# Reading a minibinder interface through its substitutions

The starting design is a 70-residue minibinder, with a strand near its N terminus followed by helices, and it has no reliably predicted placement on its target. That target is a Bacteroidota protein containing a type I restriction enzyme R protein N-terminal domain. All structures and binding outcomes here are computed predictions, not measurements.

Target sequence: MQKLNLPPYDVKLRKMDGKIHIFDPIRKKFLVLTPEEWVRQHFIQFLIHYKNYPSSLIKAESGLKYHERKKRTDVTVFNRKMKPLLLIECKAPEVKITTRTFSQIANYYSQFQAKYMIITNGMEHYCFRPDAKELIFEKEIPEFSDL

Starting design: NDDEDYEVYVGSVAAFKQLVRDEVKSLALYAYLSLPREVRREVYEFAKANAGEYPTARKMYELIKKDLGL

Backbone model:
Amino acid sequence: MQKLNLPPYDVKLRKMDGKIHIFDPIRKKFLVLTPEEWVRQHFIQFLIHYKNYPSSLIKAESGLKYHERKKRTDVTVFNRKMKPLLLIECKAPEVKITTRTFSQIANYYSQFQAKYMIITNGMEHYCFRPDAKELIFEKEIPEFSDL
Amino acid sequence: NDDEDYEVYVGSVAAFKQLVRDEVKSLALYAYLSLPREVRREVYEFAKANAGEYPTARKMYELIKKDLGL
Repeated sequence: MQKLNLPPYDVKLRKMDGKIHIFDPIRKKFLVLTPEEWVRQHFIQFLIHYKNYPSSLIKAESGLKYHERKKRTDVTVFNRKMKPLLLIECKAPEVKITTRTFSQIANYYSQFQAKYMIITNGMEHYCFRPDAKELIFEKEIPEFSDL
Repeated sequence: NDDEDYEVYVGSVAAFKQLVRDEVKSLALYAYLSLPREVRREVYEFAKANAGEYPTARKMYELIKKDLGL
């Protein structure tokens, strides 16, 4: 496990049955700790405390419906009318983020009409939106008020 | 004891020190990783000073020394 490029916070950990668990305040439960879950929890707290995202508008591991099919999403930020605004894909820190990664994420999420997509491995963070047949990258992760 | 159930908030020097004294090696690593960079020297000195008494302190001393390039 490596030090992330994300702010530290007071992480609640529990060791149970020989496995370490991390508390997810969004889902109000302990999850088995993996490198990806470590990234996901840190990124969610970064959004809440440094980018002012309301925690009540963040959902994890939710399904979104498209043409009678339910697609799984990683982390979704909704607007106050409960429409998807921003879709987030979290990867373990060891996973390289490549041009192919952006294309795969954009294609997978293309039908949800979210304004932004984010991919992070906890070391690098990319925020982008589709524009015609291209992806437009933001300089930084947006403040919630700018969404 | 790594064999016992344990619950802790990590992110403070106090939590790290307590985990070292309680010999909860696996959680002590995550407690270190959750610390701000500015306290890493303090944590290093604690681990160094306690490496003779606590096996977890010895393991953390070696890890932190490598992490800091010392």

Each design is built from and compared with the reference, the best design so far. Target residues are always labelled as such, and all others belong to the binder.

## 1. Y9N

Q: Is Y9N harmful or helpful?

A: Neither, apparently: predicted binding is about the same. A small amide replaces an aromatic ring on the strand, but neither version settles on the target, so there are no contacts to compare. The starting design remains the reference.

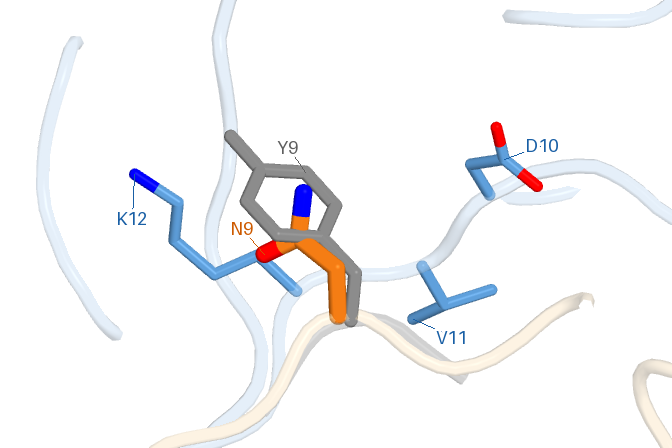
Y9N beside target D10, V11 and K12, with the old side chain gray, the new one orange and target residues blue. Only one of the repeated predictions is pictured each time, with dashes for its possible hydrogen bonds; a bond that most other predictions lack is treated as absent in the text.

## 2. L29I/S34A

Q: Would L29I/S34A be expected to raise or lower binding?

A: Raise it, most likely, and this becomes the reference. The binder now has a defined placement, its strand paired with a target strand. In helix 2, A34 rests against target W38, while I29 makes no consistent contact. A methyl group plausibly suits the tryptophan ring better than a hydroxyl does, but neither substitution can be credited alone.

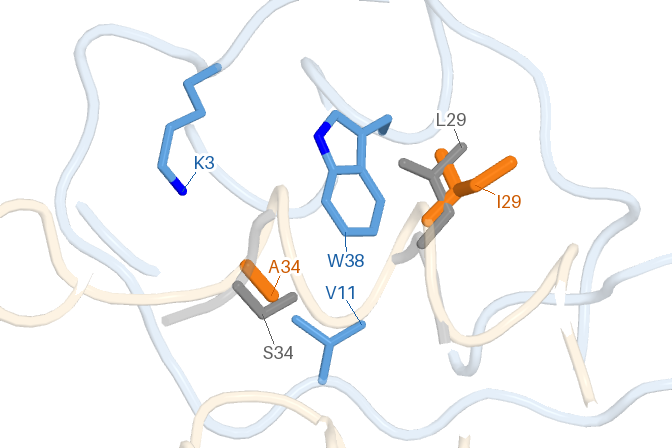
L29I/S34A with target K3, V11 and W38.

## 3. E4W/V10L

Q: Should E4W/V10L worry or reassure me about binding?

A: Worry you: binding is predicted to worsen greatly. Loop residue E4 only grazes target K15, whereas V10 forms a backbone hydrogen bond with target V11 and nestles against target V11 and L13. The variant has no dependable placement. Leucine may fit this strand less well than beta-branched valine, though the bulky W4 could also be responsible.

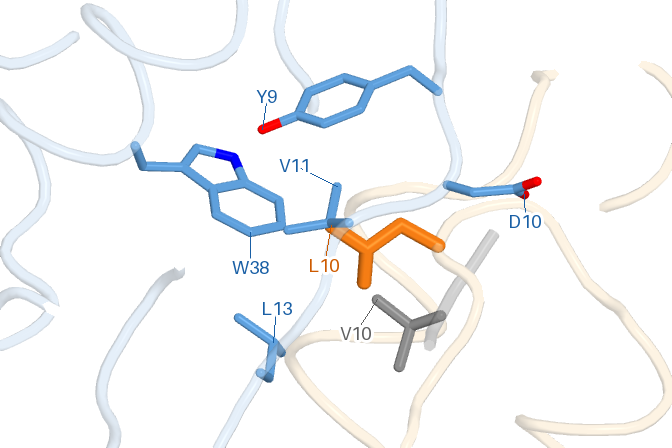
V10L overlaid on the reference pose, with target Y9, D10, V11, L13 and W38.

## 4. E7K

Q: Could you tell me whether E7K loses or gains affinity?

A: It loses a great deal of predicted affinity. On the strand, E7 lies against target K12 and R14 and forms salt bridges with both. With K7, the complex is no longer well defined, probably because attraction to this basic patch turns into repulsion.

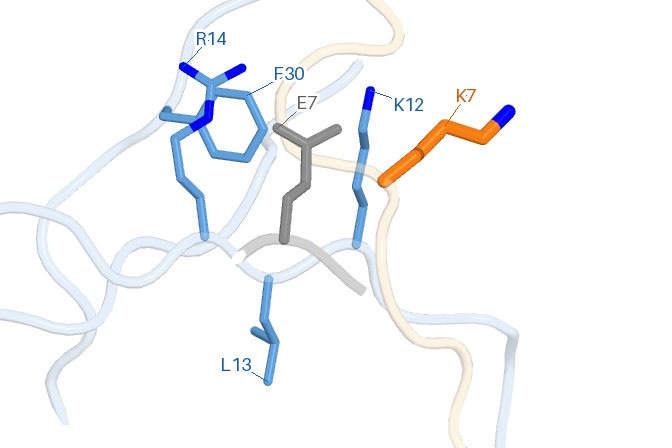
E7K overlaid on the reference pose, with target K12, L13, R14 and F30.

## 5. Y9D

Q: Does Y9D compromise or strengthen binding?

A: It compromises predicted binding. The Y9 ring lies across target D10 and K12, and with aspartate the binder's placement becomes uncertain. A negative charge beside target D10 is a plausible cause.

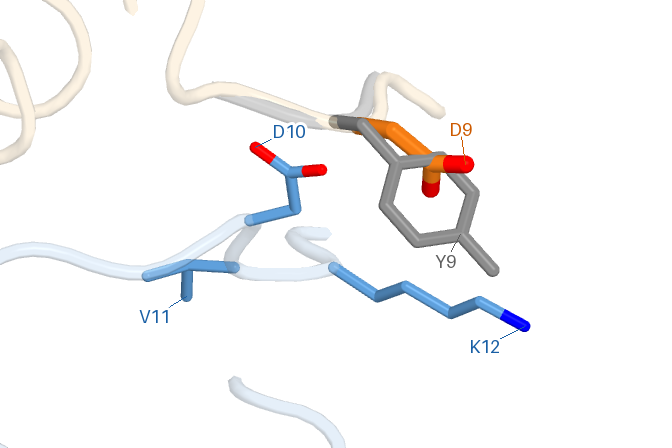
Y9D with target D10, V11 and K12.

## 6. Y30G

Q: Is Y30G harmful or helpful?

A: Very harmful, according to the prediction. From helix 2, Y30 reaches a hydrophobic cluster of target M1, I20, L33 and W38. With glycine, no clear binding arrangement emerges. Removing the side chain probably leaves that surface uncovered and may also loosen the helix.

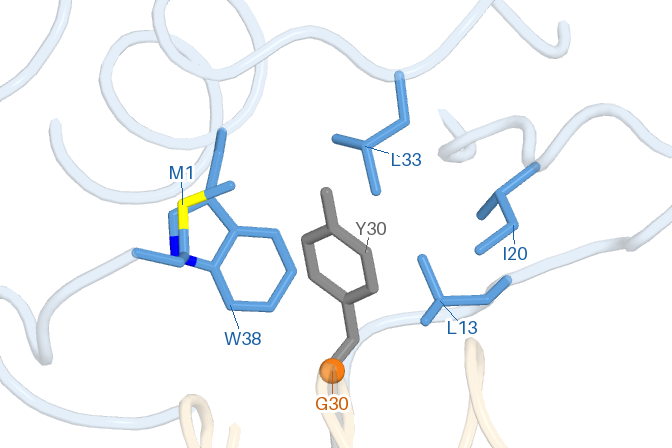
Y30G overlaid on the reference pose, with target M1, L13, I20, L33 and W38.

## 7. L27F

Q: Would L27F be expected to raise or lower binding?

A: Lower it sharply, the prediction suggests. L27, in helix 2, sits against target L13 and I20, while the F27 variant finds no convincing position. Both side chains are hydrophobic, so the likely problem is the size and rigidity of the ring.

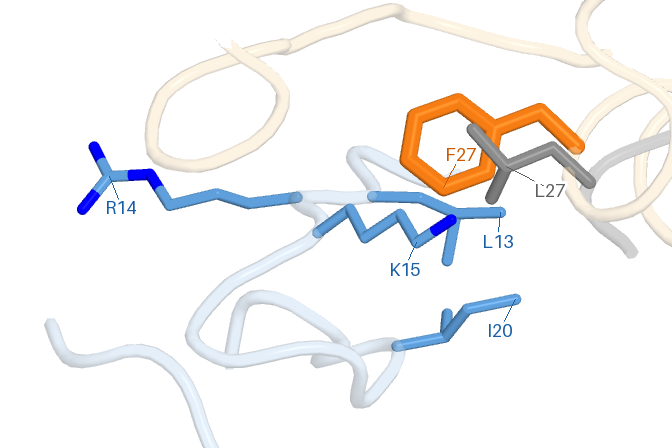
L27F with target L13, R14, K15 and I20.

## 8. D5E/Y6F

Q: Is D5E/Y6F cause for concern or for optimism?

A: Concern: predicted binding is far worse. Loop residue D5 touches target M16 and hydrogen-bonds to the backbone of target D17, despite their like charges. Y6 pairs its backbone with that of target K15. Although both substitutions are conservative, the binder loses its defined placement. The longer glutamate may misplace the hydrogen bond, but its effect cannot be separated from that of Y6F.

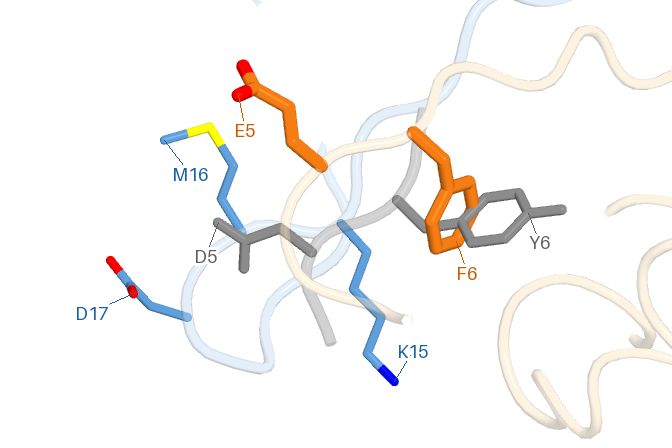
D5E/Y6F overlaid on the reference pose, with target K15, M16 and D17.

## 9. V10N

Q: Could you say whether V10N loses or gains affinity?

A: It loses heavily in modelled affinity. V10 meets target V11 and L13 where the strands pair, and with N10 the binder cannot be placed reliably. Asparagine is polar and a poorer strand former, so it probably weakens both packing and pairing.

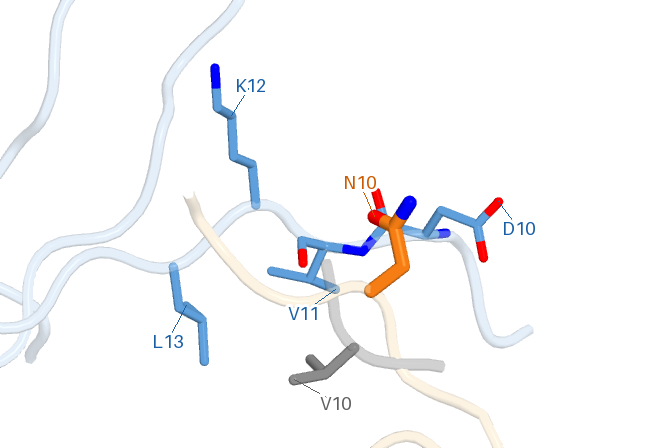
V10N overlaid on the reference pose, with target D10, V11, K12 and L13.

## 10. Y9N with L29I/S34A in place

Q: Does Y9N compromise or strengthen binding in this background?

A: Neither: predicted binding is about the same, and the reference stays. N9 keeps the contact with target K12 but not target D10. Elsewhere, E7 loses its packing and salt bridge with target K12, and A34 loses contact with target W38. The ring therefore seems dispensable, which points to charge as the trouble with Y9D.

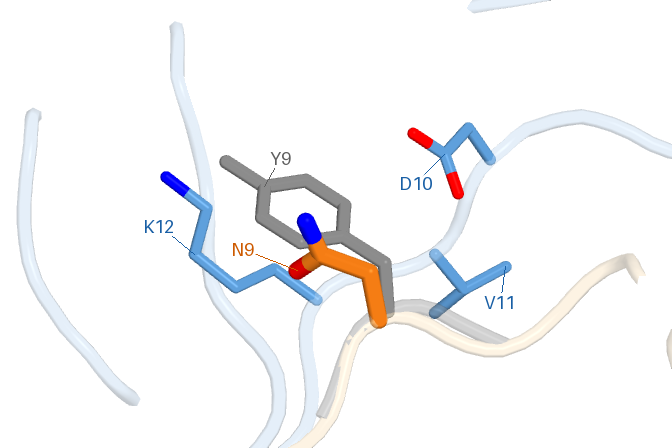
Y9N with target D10, V11 and K12.

## 11. D5K/D67Y

Q: Is D5K/D67Y harmful or helpful?

A: Very harmful to computed binding. In the reference, D5 engages target M16 and D17, while D67 in helix 4 only brushes target K3. The variant has no settled position. Lysine might seem a good partner for target D17, but it cannot accept a hydrogen bond as aspartate can. D67Y may also contribute.

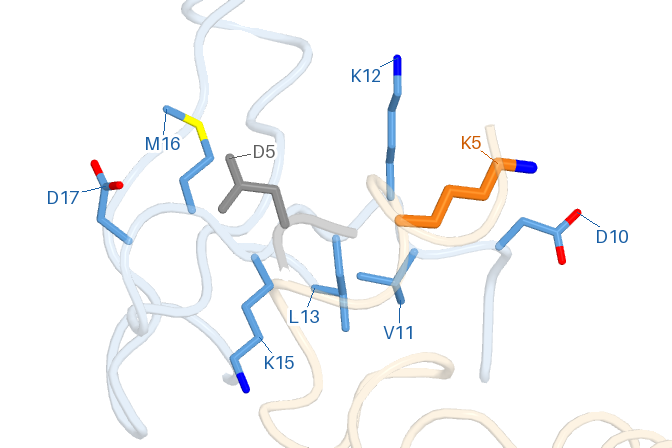
D5K overlaid on the reference pose, with target residues including K15, M16 and D17.

## 12. D5L

Q: Would D5L be expected to raise or lower binding?

A: Lower it, and by a wide predicted margin. Leucine removes the like charge near target D17 and could in principle suit target M16, yet the complex becomes ill defined. This single substitution suggests that aspartate's hydrogen bond to the target backbone outweighs the repulsion.

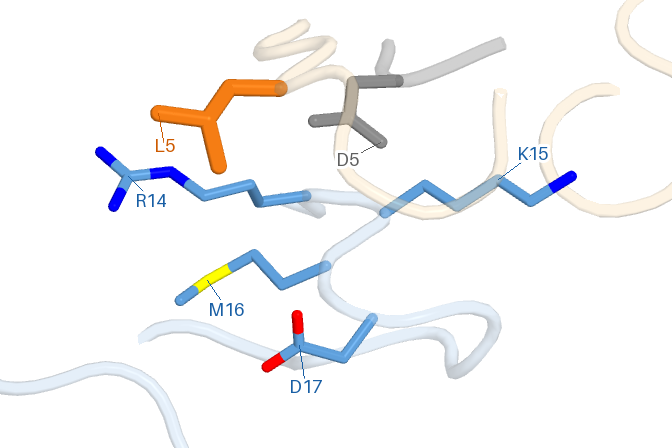
D5L with target R14, K15, M16 and D17.

## 13. D2A

Q: Should I be worried or hopeful about D2A?

A: Worried: binding is predicted to worsen. D2, in the N-terminal loop, holds target K15 through a backbone hydrogen bond and a salt bridge. Alanine cannot supply the charge, which may explain why the binder's position becomes doubtful.

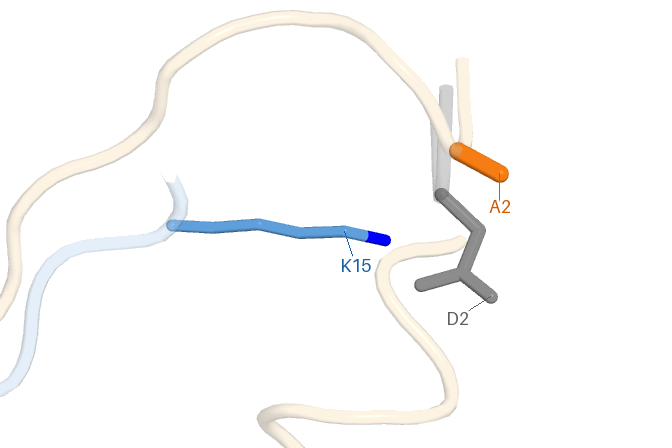
D2A with target K15.

## 14. Y30L

Q: Can you tell me whether Y30L loses or gains affinity?

A: It loses predicted affinity. Y30 covers target M1, I20, L33 and W38, whereas L30 yields no trustworthy arrangement. The loss is milder than with glycine, suggesting that a smaller hydrophobic side chain replaces only part of what tyrosine provides.

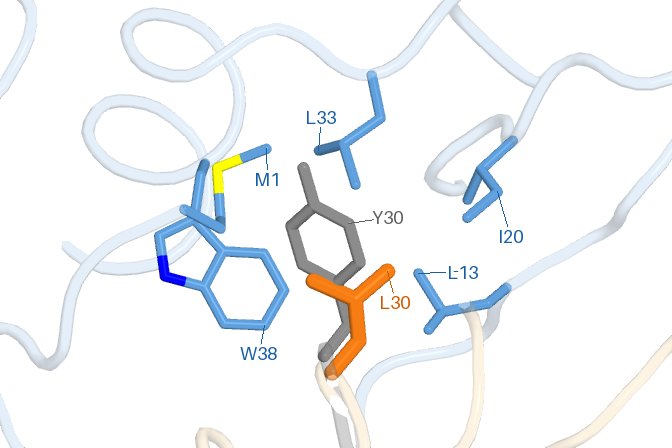
Y30L with target M1, L13, I20, L33 and W38.

## 15. R40D

Q: Does R40D compromise or strengthen binding?

A: It greatly strengthens predicted binding, and L29I/S34A/R40D becomes the reference. In helix 3, R40 presses against target K3, bringing positive charges together. D40 forms a salt bridge with that same lysine. The gain probably comes from removing a repulsion and adding an attraction in one step.

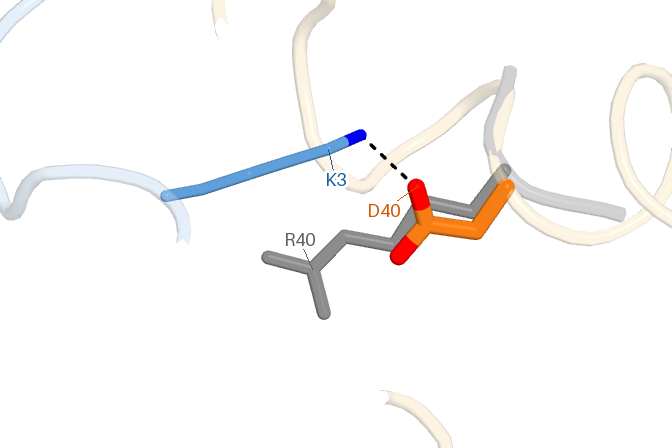
R40D with target K3.

## 16. S26K/Y30F

Q: Is S26K/Y30F harmful or helpful?

A: Very harmful, as modelled. In helix 2 of the reference, S26 hydrogen-bonds to target K15, and Y30 lies among target L13, I20, L33 and W38. Neither replacement keeps a stable contact. D5 also loses its hydrogen bond to target D17, and R37 no longer brings its charge near target K3. K26 may repel target K15, or the tyrosine hydroxyl may matter, and this design cannot distinguish the two.

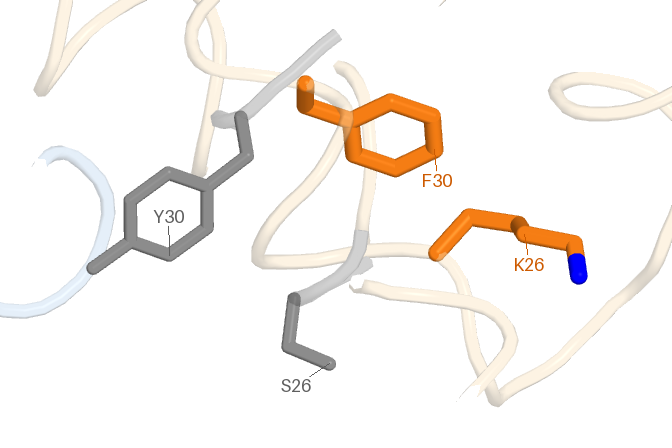
S26K/Y30F with the reference binder overlaid on the new pose, where no target residue is near enough to draw.

## 17. E7W

Q: Would E7W be expected to raise or lower binding?

A: Lower it, according to the prediction. W7 spreads over target K12, R14 and F30, but the salt bridges to target K12 and R14 disappear, as does the hydrogen bond from D5 to target D17. Together with E7K, this suggests that the patch favors negative charge over extra packing.

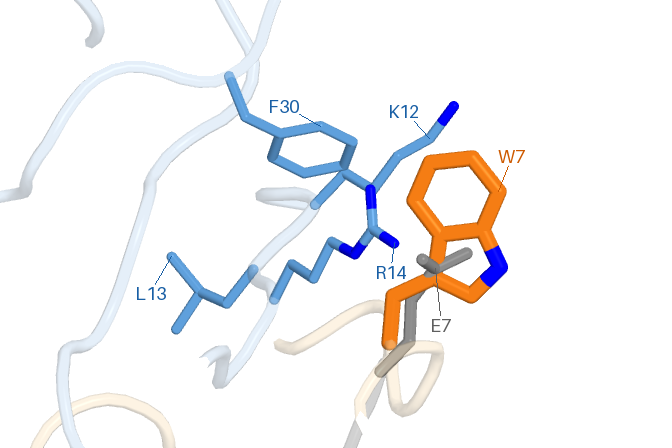
E7W with target K12, L13, R14 and F30.

## 18. Y6Q

Q: Should Y6Q worry or reassure me?

A: Worry you: expected binding falls steeply. Y6 contacts target K15 through a backbone hydrogen bond that glutamine could also make, yet the variant lacks a reliable placement. The contacts do not explain this result.

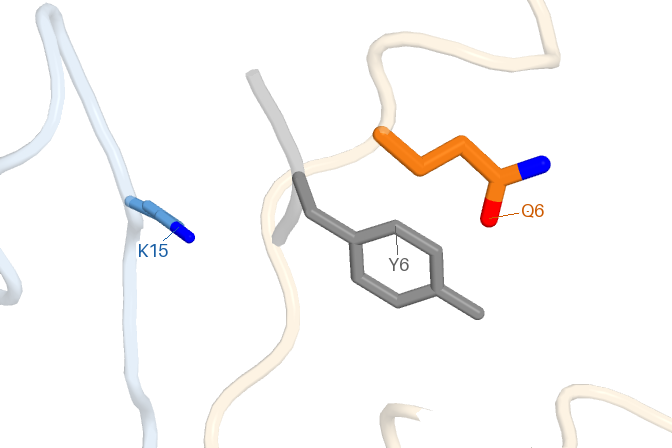
Y6Q overlaid on the reference pose, with target K15.

## 19. Y30L/L35D

Q: Could you tell me whether Y30L/L35D loses or gains affinity?

A: It suffers a large loss of predicted affinity. Y30 fills the hydrophobic patch around target I20 and W38, and loop residue L35 makes a backbone hydrogen bond to target K3. The variant has no clear position. Y30L is already unfavorable alone in the earlier reference, so the role of L35D is uncertain, but another acid near target K3 does not rescue it.

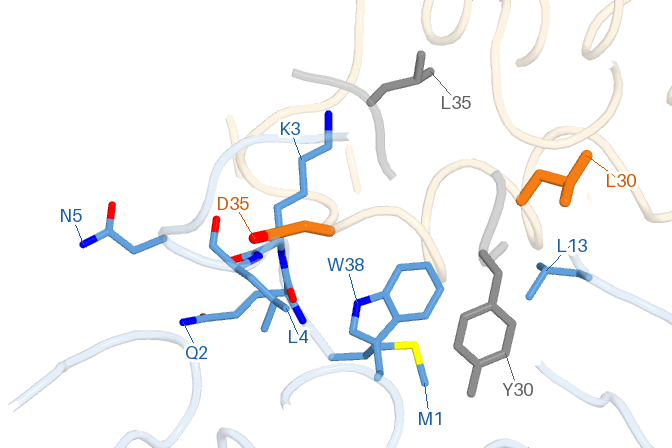
Y30L/L35D overlaid on the reference pose, with target residues including M1, K3, L13 and W38.

## What the target asks of a binder

The best design is design 15, which carries L29I/S34A/R40D. It has a confidently modelled interface and is predicted to bind far better than the starting design.

Final design: NDDEDYEVYVGSVAAFKQLVRDEVKSLAIYAYLALPREVDREVYEFAKANAGEYPTARKMYELIKKDLGL

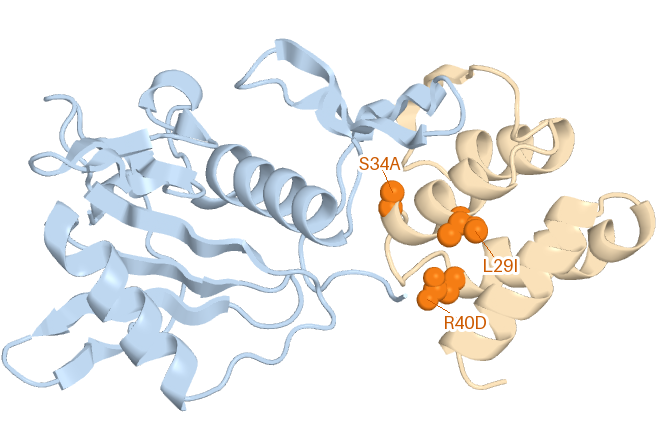
The final complex, with the target pale blue, the binder pale orange and side chains that differ from the start as orange spheres.

The predictions favor a binder strand that pairs with the target's, using the backbones of Y6, V8 and V10 against target K15, L13 and V11. They favor keeping valine at position 10 and, for reasons the contacts do not reveal, tyrosine at position 6. Position 9 accepts tyrosine or asparagine, but fares worse with aspartate.

They also favor acids facing the target's basic residues: D2 at target K15, E7 at target K12 and R14, and D40 at target K3, the clearest single gain. Aspartate is preferred at position 5 too, apparently for its hydrogen bond to the backbone of target D17.

Helix 2 covers the hydrophobic surface around target L13, I20 and W38, doing best with leucine at position 27 and tyrosine at 30. A34 joins that surface, although its benefit is seen only together with I29.

The predictions argue against positive charge at positions 7 and 40, a bulky ring at 7 or 27, a polar side chain at 10, a smaller one at 30, and trading the acids at 2 or 5 for nonpolar residues.